# Mutating a minibinder against a Streptomyces hemerythrin-like protein

The target is a hemerythrin-like domain-containing protein from Streptomyces.

Target sequence, possibly one domain of the protein: MGDTTKNAGALLYEEFVAIHEVLRRGTAMVADAYKALARGDEVDPGELAEAARWLLAFTHAHHRAEDDVFWPLLHALYPRQKTELAELSAEHAVLDQALNDLEAAALGPSHRDGEPSPGPTGRASEAATRVRDIMAGHLAAEEAVVEGLFPGVPEADVVWLREAFIQGSPRFGLHLMFGLLEDPEPARGQDLLRENFPPALRDAREGLLEQYRITREALAA

Starting binder sequence: PSKWTVIFILRRFDFYKENVEVAKEAVEEYVKDGKVELGVAKVKLKMMKNNLTEYIEEVKDDPELKELLEEMKELLKKVKKVLKKVEKLL

Modelled complex:
Amino acid sequence: MGDTTKNAGALLYEEFVAIHEVLRRGTAMVADAYKALARGDEVDPGELAEAARWLLAFTHAHHRAEDDVFWPLLHALYPRQKTELAELSAEHAVLDQALNDLEAAALGPSHRDGEPSPGPTGRASEAATRVRDIMAGHLAAEEAVVEGLFPGVPEADVVWLREAFIQGSPRFGLHLMFGLLEDPEPARGQDLLRENFPPALRDAREGLLEQYRITREALAA
Amino acid sequence: PSKWTVIFILRRFDFYKENVEVAKEAVEEYVKDGKVELGVAKVKLKMMKNNLTEYIEEVKDDPELKELLEEMKELLKKVKKVLKKVEKLL
């Protein structure tokens, strides 16, 4: 039942779910922090804006890898899945609109004449909550579709799918990705995912986790 | 470019060098490999093309990376040539 005699595609599914846990945890972290800020809790707004900026970049990169590499490769291997894969891509457009609303509310210019200021915290809190909720449904839909498809992907092709995730990842906020793989507990498949990182990135893990803890404290205040 | 950017590019550049030759062989064996293998090769070649184009842009102004830049330009030419052949067959 959790044995190691696995084909590469089944292992890729676990890595895929681990990346999805980063998205689930990241959208929850940002939504919770904006909600706390809207309540008047002491949240560092610069750290929160950076986390939101990272979440947007990470999400866009993940969806680009899916739309440009994952779905087309799966479609080539499974022509009968064209409609389901197209529906997943259409869900990206819905989520993209919610992400644009979050960006505008959280990272946009001030609405007040002559003063730079963060956007209204109530709108950012509502937008972040909507991203979290849409993301949860969308990720579940993706997992339901690909769970039956990934095991049939040849090992040589699995390598390419794995690289597509790594390629698109933001080159900033690496501490958030590492931290969210382990907080509140190690995500299933996270050790498989990390084994494919470049050695220099693997060696940076403890420093990145320390940086993550500092960020979480700044957002939890 | 950041050190993380260079680390990621070098890993992928080495991988792409070897895999463009595999894709080239798949095109030459078209009758034996069929449309499924060509469809998969097209996805891989597009990924290589897009990523190499981005990597070239990221390193183009760093004189310490000039040799890498020229190698990536040469690989991009090969990738584009093979992709064009694959697209004609599909």
């Amino acid at each position: 039942m959790g044995d190691t005699t696995k084909n590469a595609g089944a292992l890729l599914y676990e890595e895929f779910v681990a990346i999805h846990e980063v998205l689930r945890r990241g959208t929850a972290m940002v939504a919770d922090a904006y909600k706390a800020l809207a309540r008047g809790d002491e949240v560092d707004p610069g750290e929160l804006a950076e986390a939101a900026r990272w979440l947007l970049a990470f999400t866009h990169a993940h969806h680009r890898a899916e739309d440009d590499v994952f779905w087309p490769l799966l479609h080539a291997l499974y022509p009968r899945q064209k409609t389901e894969l197209a529906e997943l891509s259409a869900e990206h457009a819905v989520l993209d609109q919610a992400l644009n609303d979050l960006e505008a509310a959280a990272l946009g210019p001030s609405h007040r004449d002559g003063e730079p200021s963060p956007g209204p915290t109530g709108r950012a809190s509502e937008a972040a909550t909507r991203v979290r909720d849409i993301m949860a449904g969308h990720l579940a839909a993706e997992e339901a579709v690909v769970e039956g498809l990934f095991p049939g992907v040849p090992e040589a092709d699995v390598v390419w799918l794995r690289e597509a995730f790594i390629q698109g990842s933001p080159r900033f906020g690496l501490h958030l990705m590492f931290g969210l793989l382990e907080d509140p507990e190690p995500a299933r498949g996270q050790d498989l995912l990390r084994e494919n990182f470049p050695p220099a990135l693997r060696d940076a893990r403890e420093g990145l986790l320390e940086q993550y803890r500092i960020t979480r404290e700044a957002l939890a205040a | 470019p950041s050190k993380w950017t260079v680390i990621f590019i070098l890993r992928r550049f080495d991988f792409y060098k070897e895999n463009v030759e595999v894709a080239k062989e798949a095109v030459e064996e078209y009758v034996k490999d069929g449309k499924v293998e060509l469809g998969v090769a097209k996805v891989k070649l597009k990924m290589m093309k897009n990523n190499l184009t981005e990597y070239i842009e990221e390193v183009k102004d760093d004189p310490e990376l000039k040799e890498l830049l020229e190698e990536m330009k040469e690989l991009l030419k090969k990738v584009k040539k093979v992709l064009k052949k694959v697209e004609k067959l599909l």

All structures and binding changes here are computed predictions, not measurements.

## Arg11Lys and Lys44Thr

On the binder's first helix, Arg11 forms a salt bridge with target Glu163 and a hydrogen bond to the backbone of target Asn196. On its second helix, Lys44 pairs with target Asp157 and rests against target Trp160. Does the Arg11Lys, Lys44Thr mutant lose or gain affinity relative to the starting baseline?

Result: It loses a great deal of predicted affinity, so the baseline stays. No reliable bound structure emerges. Disrupting both salt bridges could explain the loss, but the mutations cannot be judged separately.

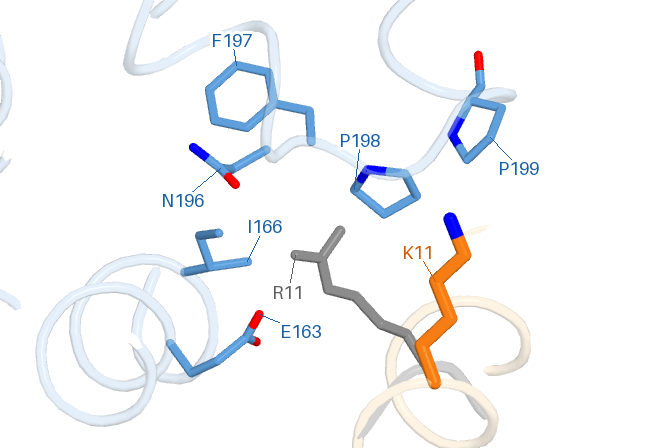
Arg11Lys laid onto the baseline's pose near target Glu163 and Asn196, with the old side chain gray, the new one orange and target residues blue. These views use one predicted model apiece and draw its polar contacts as dashes; some don't hold up in repeat predictions, and the text doesn't count them.

## Arg12Gly and Val43Met

Binder Arg12, on the first helix, makes a salt bridge with target Glu163 and hydrogen bonds to target Gln167 and the Ile166 backbone. Binder Val43, on the second, touches target Val69, Pro72 and Leu73. What do Arg12Gly and Val43Met do to binding?

Result: They greatly strengthen predicted binding, and this mutant becomes the baseline. Met43 keeps valine's partners, while Gly12 hardly reaches the target. Among nearby shifts, the backbone of binder Phe8 gains a hydrogen bond to target Gln167. Removing the bulky arginine may let the helix settle better.

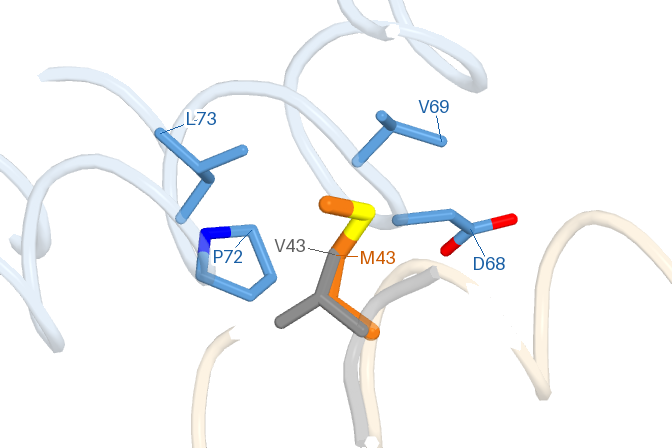
Val43Met beside target Val69, Pro72 and Leu73.

## Phe15Glu and Tyr16Phe

On the binder's first helix, Phe15 lies against target Val159, Trp160 and Glu163, and its neighbour Tyr16 also meets Trp160. Does the Phe15Glu, Tyr16Phe mutant retain less affinity than the baseline?

Result: Yes, it is predicted to retain far less and is set aside. Phe16 still touches Trp160, but Glu15 loses Val159 and Trp160 and brings its negative charge close to Glu163. Lost packing and repulsion are the likely costs.

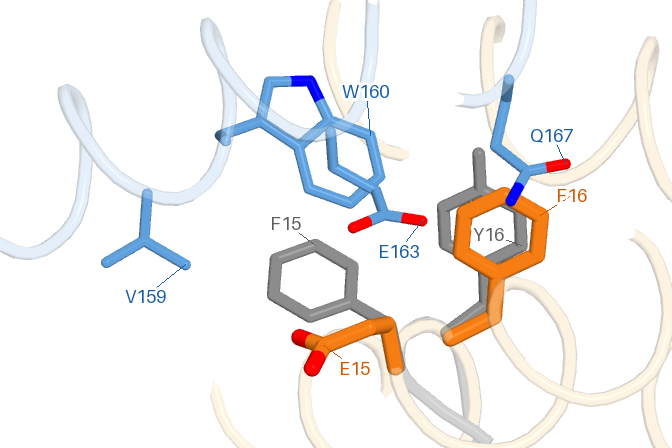
Phe15Glu and Tyr16Phe near target Val159, Trp160 and Glu163.

## Asp33Thr and Glu37Asn

Binder Asp33 sits in the first helix and Glu37 in the following loop, neither in steady contact with the target. Do Asp33Thr and Glu37Asn bring a loss or a gain in affinity?

Result: The mutant gains predicted affinity, and both mutations carry forward. Asn37 forms a hydrogen bond to the backbone of target Ala76. Its amide can donate such a bond where charged glutamate cannot, which may explain the gain, though an indirect effect of Thr33 remains possible.

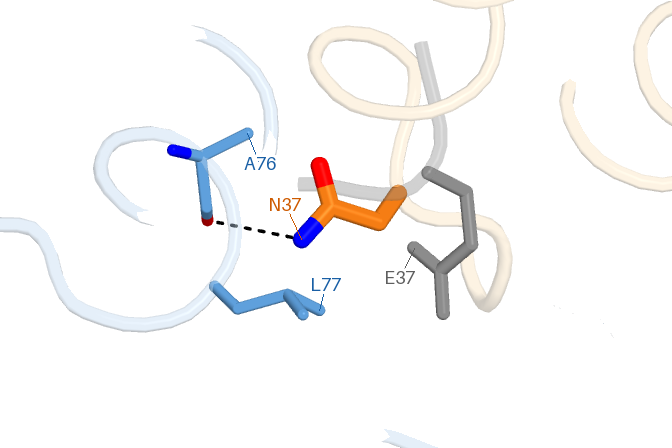
Glu37Asn beside target Ala76 and Leu77.

## Phe15Leu and Lys44Phe

Binder Phe15 and Lys44 both touch target Trp160, and the lysine also pairs with target Asp157. How does binding respond to Phe15Leu and Lys44Phe?

Result: Modelled binding weakens sharply, and the baseline stands. Leu15 misses Trp160. Phe44 touches target Leu73, Asp157 and Trp160 but cannot form the salt bridge, and binder Asn37 loses its hydrogen bond. Extra nonpolar contact seems a poor trade for these interactions.

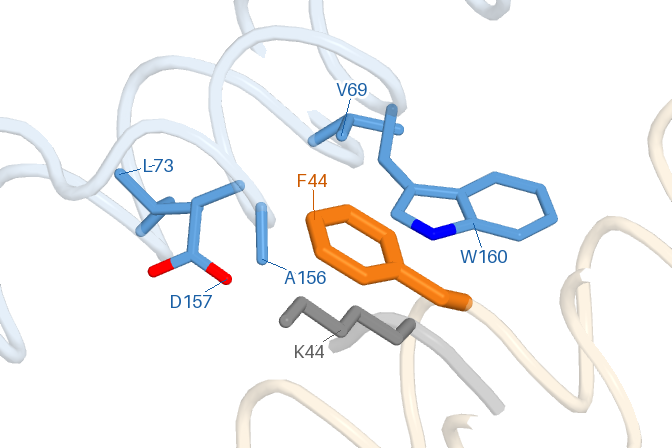
Lys44Phe among target Leu73, Asp157 and Trp160.

## Phe8Ile and Met48Ile

Binder Phe8, on the first helix, contacts target Ile166, Ser169, Arg171 and Leu201. Binder Met48, on the second, leans on target Trp160. Do Phe8Ile and Met48Ile leave less affinity than the baseline has?

Result: Yes, computed affinity falls, and neither is kept. Ile48 still meets Trp160. Ile8 keeps Arg171 and the backbone hydrogen bond, but exchanges its other partners for target Gln167 and Pro198. The shorter, branched side chain probably cannot span the same surface as a ring.

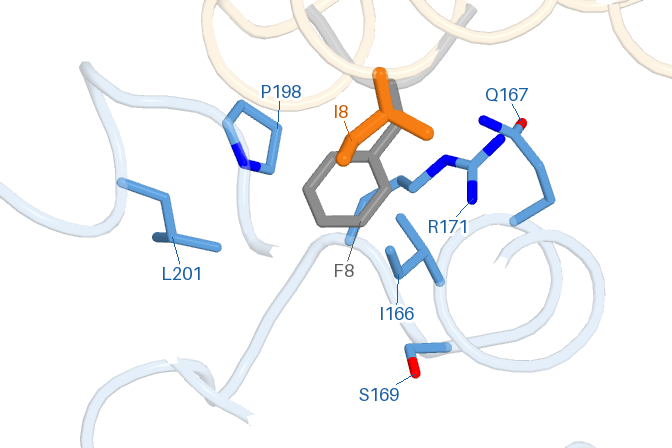
Phe8Ile near target Ile166, Gln167, Arg171, Pro198 and Leu201.

## Phe15Leu and Tyr55Phe

Binder Phe15 covers target Val159, Trp160 and Glu163, while Tyr55, on the binder's second helix, hydrogen-bonds to target Gln167. Is affinity lost or gained with Phe15Leu and Tyr55Phe?

Result: Predicted affinity is lost, so the baseline remains. Leu15 misses Val159 this time, and Phe55 touches Gln167 but lacks the hydroxyl to bond with it. Either loss could matter, although both mutants with Leu15 suggest that leucine covers this patch incompletely.

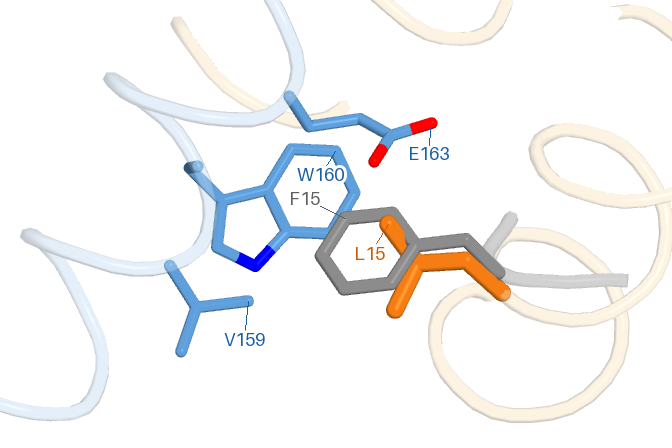
Phe15Leu beside target Val159, Trp160 and Glu163.

## Met43Val

In the current baseline, binder Met43 rests only against target Pro72. What does Met43Val, a return to the starting residue, do to binding?

Result: It strengthens predicted binding and gives the new baseline. Val43 touches target Val69, Pro72 and Leu73, so a compact side chain appears to fit this nonpolar patch better than flexible methionine. This also suggests that Arg12Gly drove the earlier gain it shared with Val43Met.

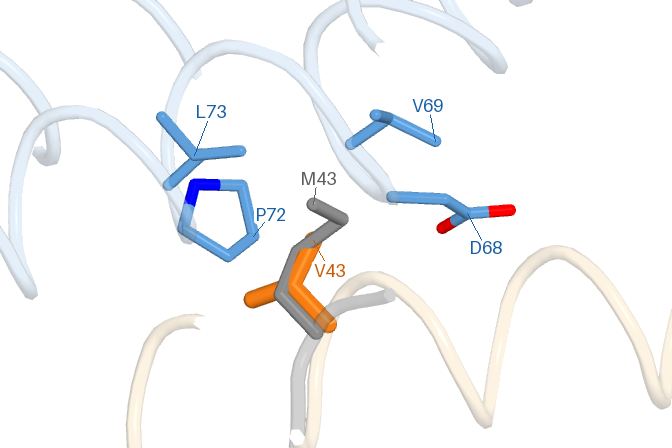
Met43Val beside target Val69, Pro72 and Leu73.

## Trp4Phe and Met47Trp

Early in the binder's first helix, Trp4 spans target Leu174, Ala200, Leu201 and Ala204. In its second, Met47 touches target Val69, Trp160, Glu163 and Ala164. Does the Trp4Phe, Met47Trp mutant hold less affinity than the baseline?

Result: Yes, it is predicted to hold less and is dropped. The smaller Phe4 loses both alanines, while Trp47 gives up Glu163 and reaches target Ala65 and Asp68. One site may be underfilled, the other crowded, or both.

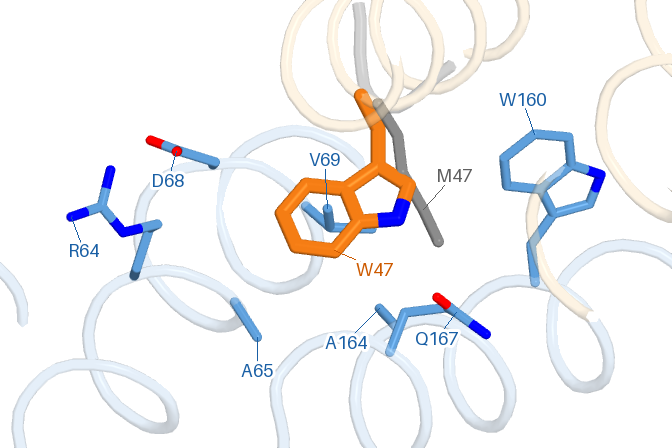
Met47Trp among target Ala65, Asp68, Val69, Trp160 and Ala164.

## Glu58Asn

Binder Glu58, on the second helix, pairs with target Arg171 in the starting design but only grazes it in the baseline. Does the Glu58Asn mutant lose or gain affinity?

Result: Neither, as predicted affinity is about the same, and the baseline is kept. Asn58 has no steady target contact, so the glutamate's charge probably contributes little here.

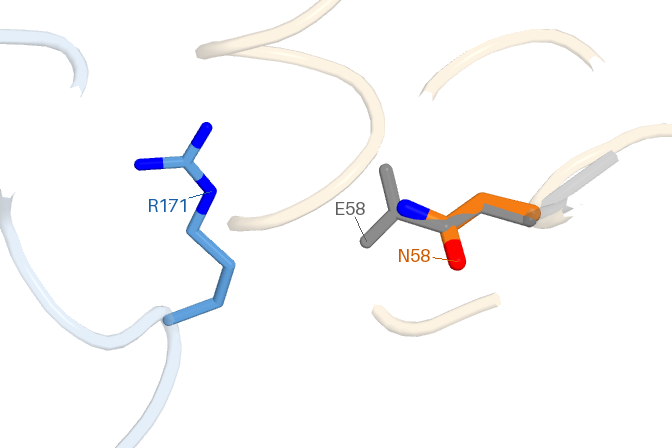
Glu58Asn with target Arg171.

## Gly12Ile and Phe15Met

Binder Gly12 only brushes target Glu163 and Gln167. One turn along, Phe15 sits on target Val159, Trp160 and Glu163. What happens to binding with Gly12Ile and Phe15Met?

Result: Modelled binding weakens, and neither mutation carries forward. Ile12 now rests against Gln167 and Met15 keeps all three partners, so these contacts do not explain the loss. Added bulk at position 12 may shift the helix, or methionine may pack less well than a flat ring.

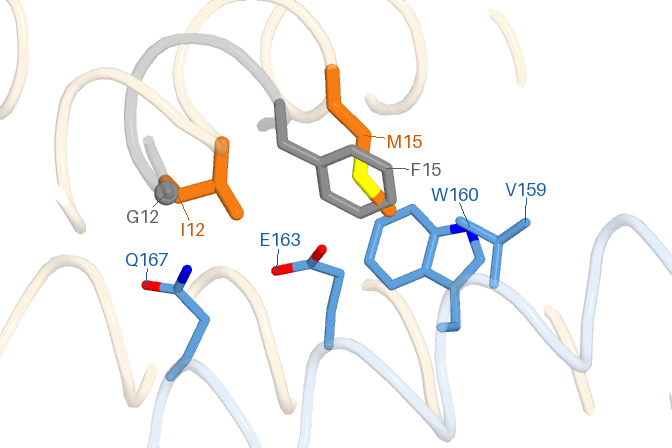
Gly12Ile and Phe15Met near target Val159, Trp160, Glu163 and Gln167.

## Ile7Met and Tyr55Gln

Binder Ile7, on the first helix, touches target Pro198, and binder Tyr55 hydrogen-bonds to target Gln167. Does the Ile7Met, Tyr55Gln mutant retain less affinity?

Result: No, it retains about the same predicted affinity, and the baseline is unchanged. Met7 still meets Pro198 and Gln55 preserves the hydrogen bond, although binder Tyr16 loses touch with target Trp160. Each replacement seems able to do the old residue's job.

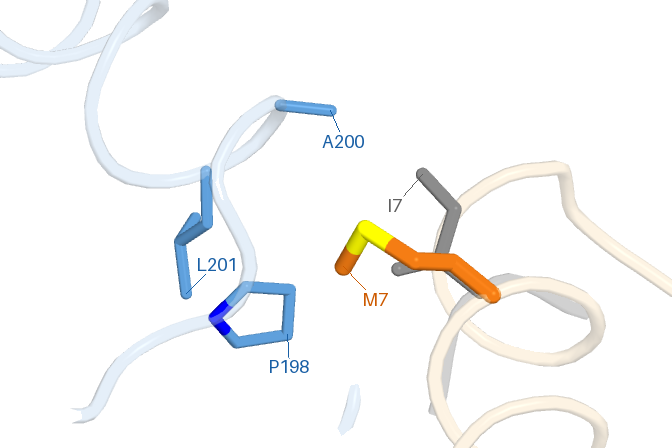
Ile7Met near target Pro198, Ala200 and Leu201.

## Glu58His

Binder Glu58 remains in marginal contact with target Arg171. What does Glu58His do to binding?

Result: Nothing notable; computed binding holds steady, and Glu58 stays. Like asparagine, histidine finds no lasting partner, supporting the idea that this position is peripheral.

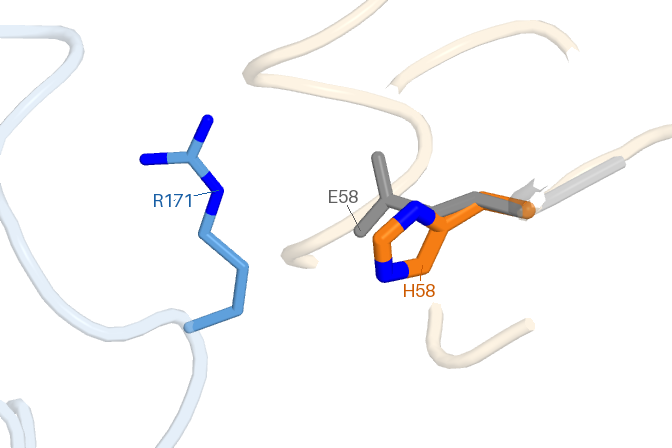
Glu58His with target Arg171.

## Asn37His and Met48Phe

Binder Asn37 bonds from the loop to the backbone of target Ala76, and binder Met48 touches target Trp160. Do Asn37His and Met48Phe leave the binder with less affinity?

Result: Yes, predicted affinity is lower, and the baseline holds. His37 keeps the hydrogen bond and also presses against Ala76, while Phe48 still meets Trp160. The contacts offer no clear reason for the decline.

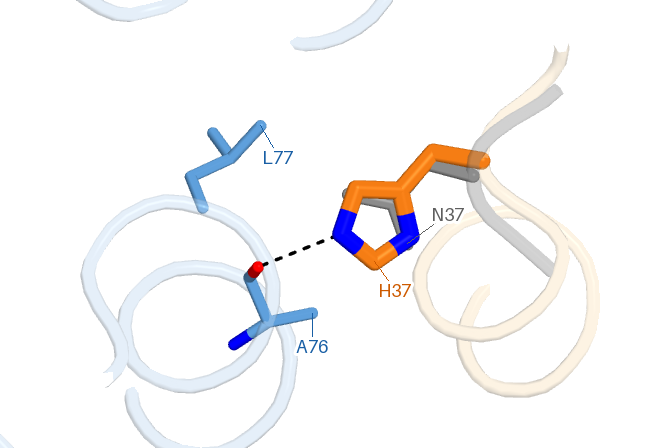
Asn37His beside target Ala76 and Leu77.

## Phe8Tyr and Val43Arg

Binder Phe8 touches target Ile166, Arg171 and Leu201, and its backbone bonds to target Gln167. Binder Val43 fits against target Val69, Pro72 and Leu73. Does the Phe8Tyr, Val43Arg mutant lose or gain affinity?

Result: It suffers a large predicted loss and is discarded. Tyr8 loses Ile166 and the backbone bond, Arg43 keeps only Pro72, and binder Asn37 loses its hydrogen bond. Polar groups probably suit these largely nonpolar sites poorly, and a renewed salt bridge from binder Glu58 to Arg171 does not compensate.

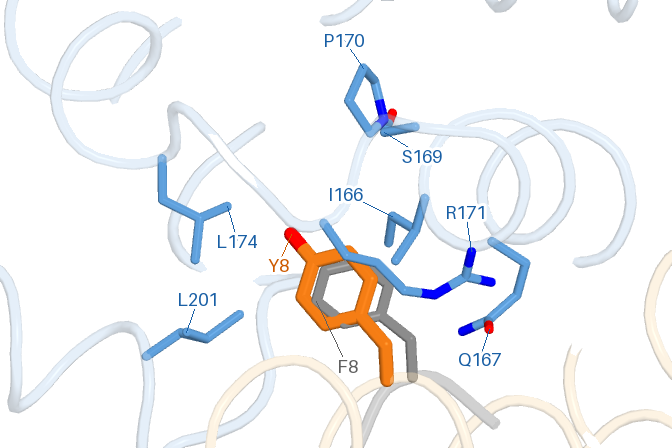
Phe8Tyr among target Ile166, Gln167, Arg171 and Leu201.

## Met47Lys and Lys78Glu

Binder Met47 nestles among target Val69, Trp160, Glu163 and Ala164, while Lys78, on the binder's third helix, has no steady target contact. What do Met47Lys and Lys78Glu do to binding?

Result: They weaken predicted binding and are not kept. Lys47 retains only Val69 and Trp160, and Glu78 gains no target partner. Placing a charge against nonpolar residues is the likely cost, though Glu78 could affect the binder's own fold.

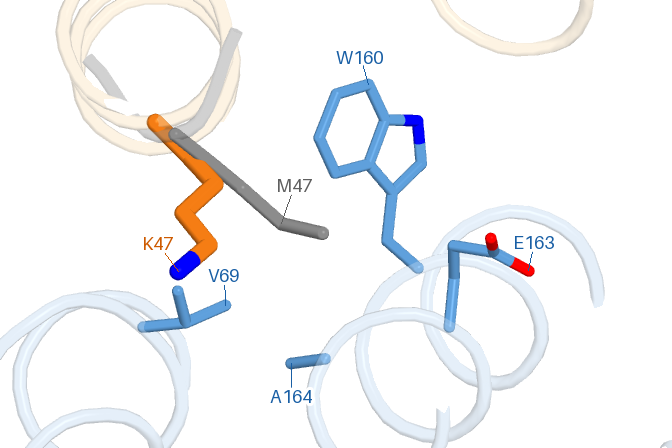
Met47Lys among target Val69, Trp160, Glu163 and Ala164.

## The best design and what the target favors

The best design carries Arg12Gly, Asp33Thr and Glu37Asn. It ranks far above the start, with a confidently predicted interface.

Its sequence: PSKWTVIFILRGFDFYKENVEVAKEAVEEYVKTGKVNLGVAKVKLKMMKNNLTEYIEEVKDDPELKELLEEMKELLKKVKKVLKKVEKLL

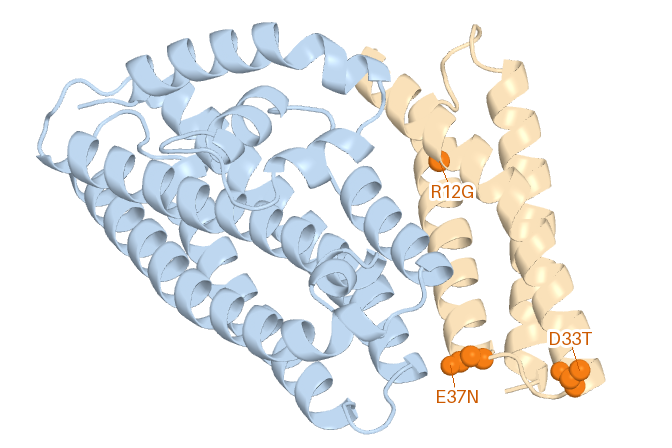
The final complex, with the target pale blue, the binder pale orange and side chains that differ from the start as orange spheres.

The predictions favor large aromatic side chains along the binder's first helix: Trp4 and Phe8 around target Leu201, and Phe15 over target Val159 and Trp160. Binder Tyr16, Asn19 and Met48 also surround that tryptophan. On the second helix, they favor compact Val43 and flexible, uncharged Met47, which join binder Val40 against the target's nonpolar surface from Val69 to Leu77.

The favored polar contacts are salt bridges from binder Arg11 and Lys44 to target Glu163 and Asp157, a hydrogen bond from binder position 37 to the target Ala76 backbone, and another from tyrosine or glutamine at position 55 to target Gln167. Binder position 12 appears to prefer glycine, while positions 7 and 58 tolerate the replacements tried.

The predictions argue against charges at binder positions 15, 43 and 47, smaller replacements for Trp4, Phe8 or Phe15, and giving up either salt bridge. Most of these preferences are inferred from paired mutations, so the most direct lesson is the one tested alone: valine is favored over methionine at position 43.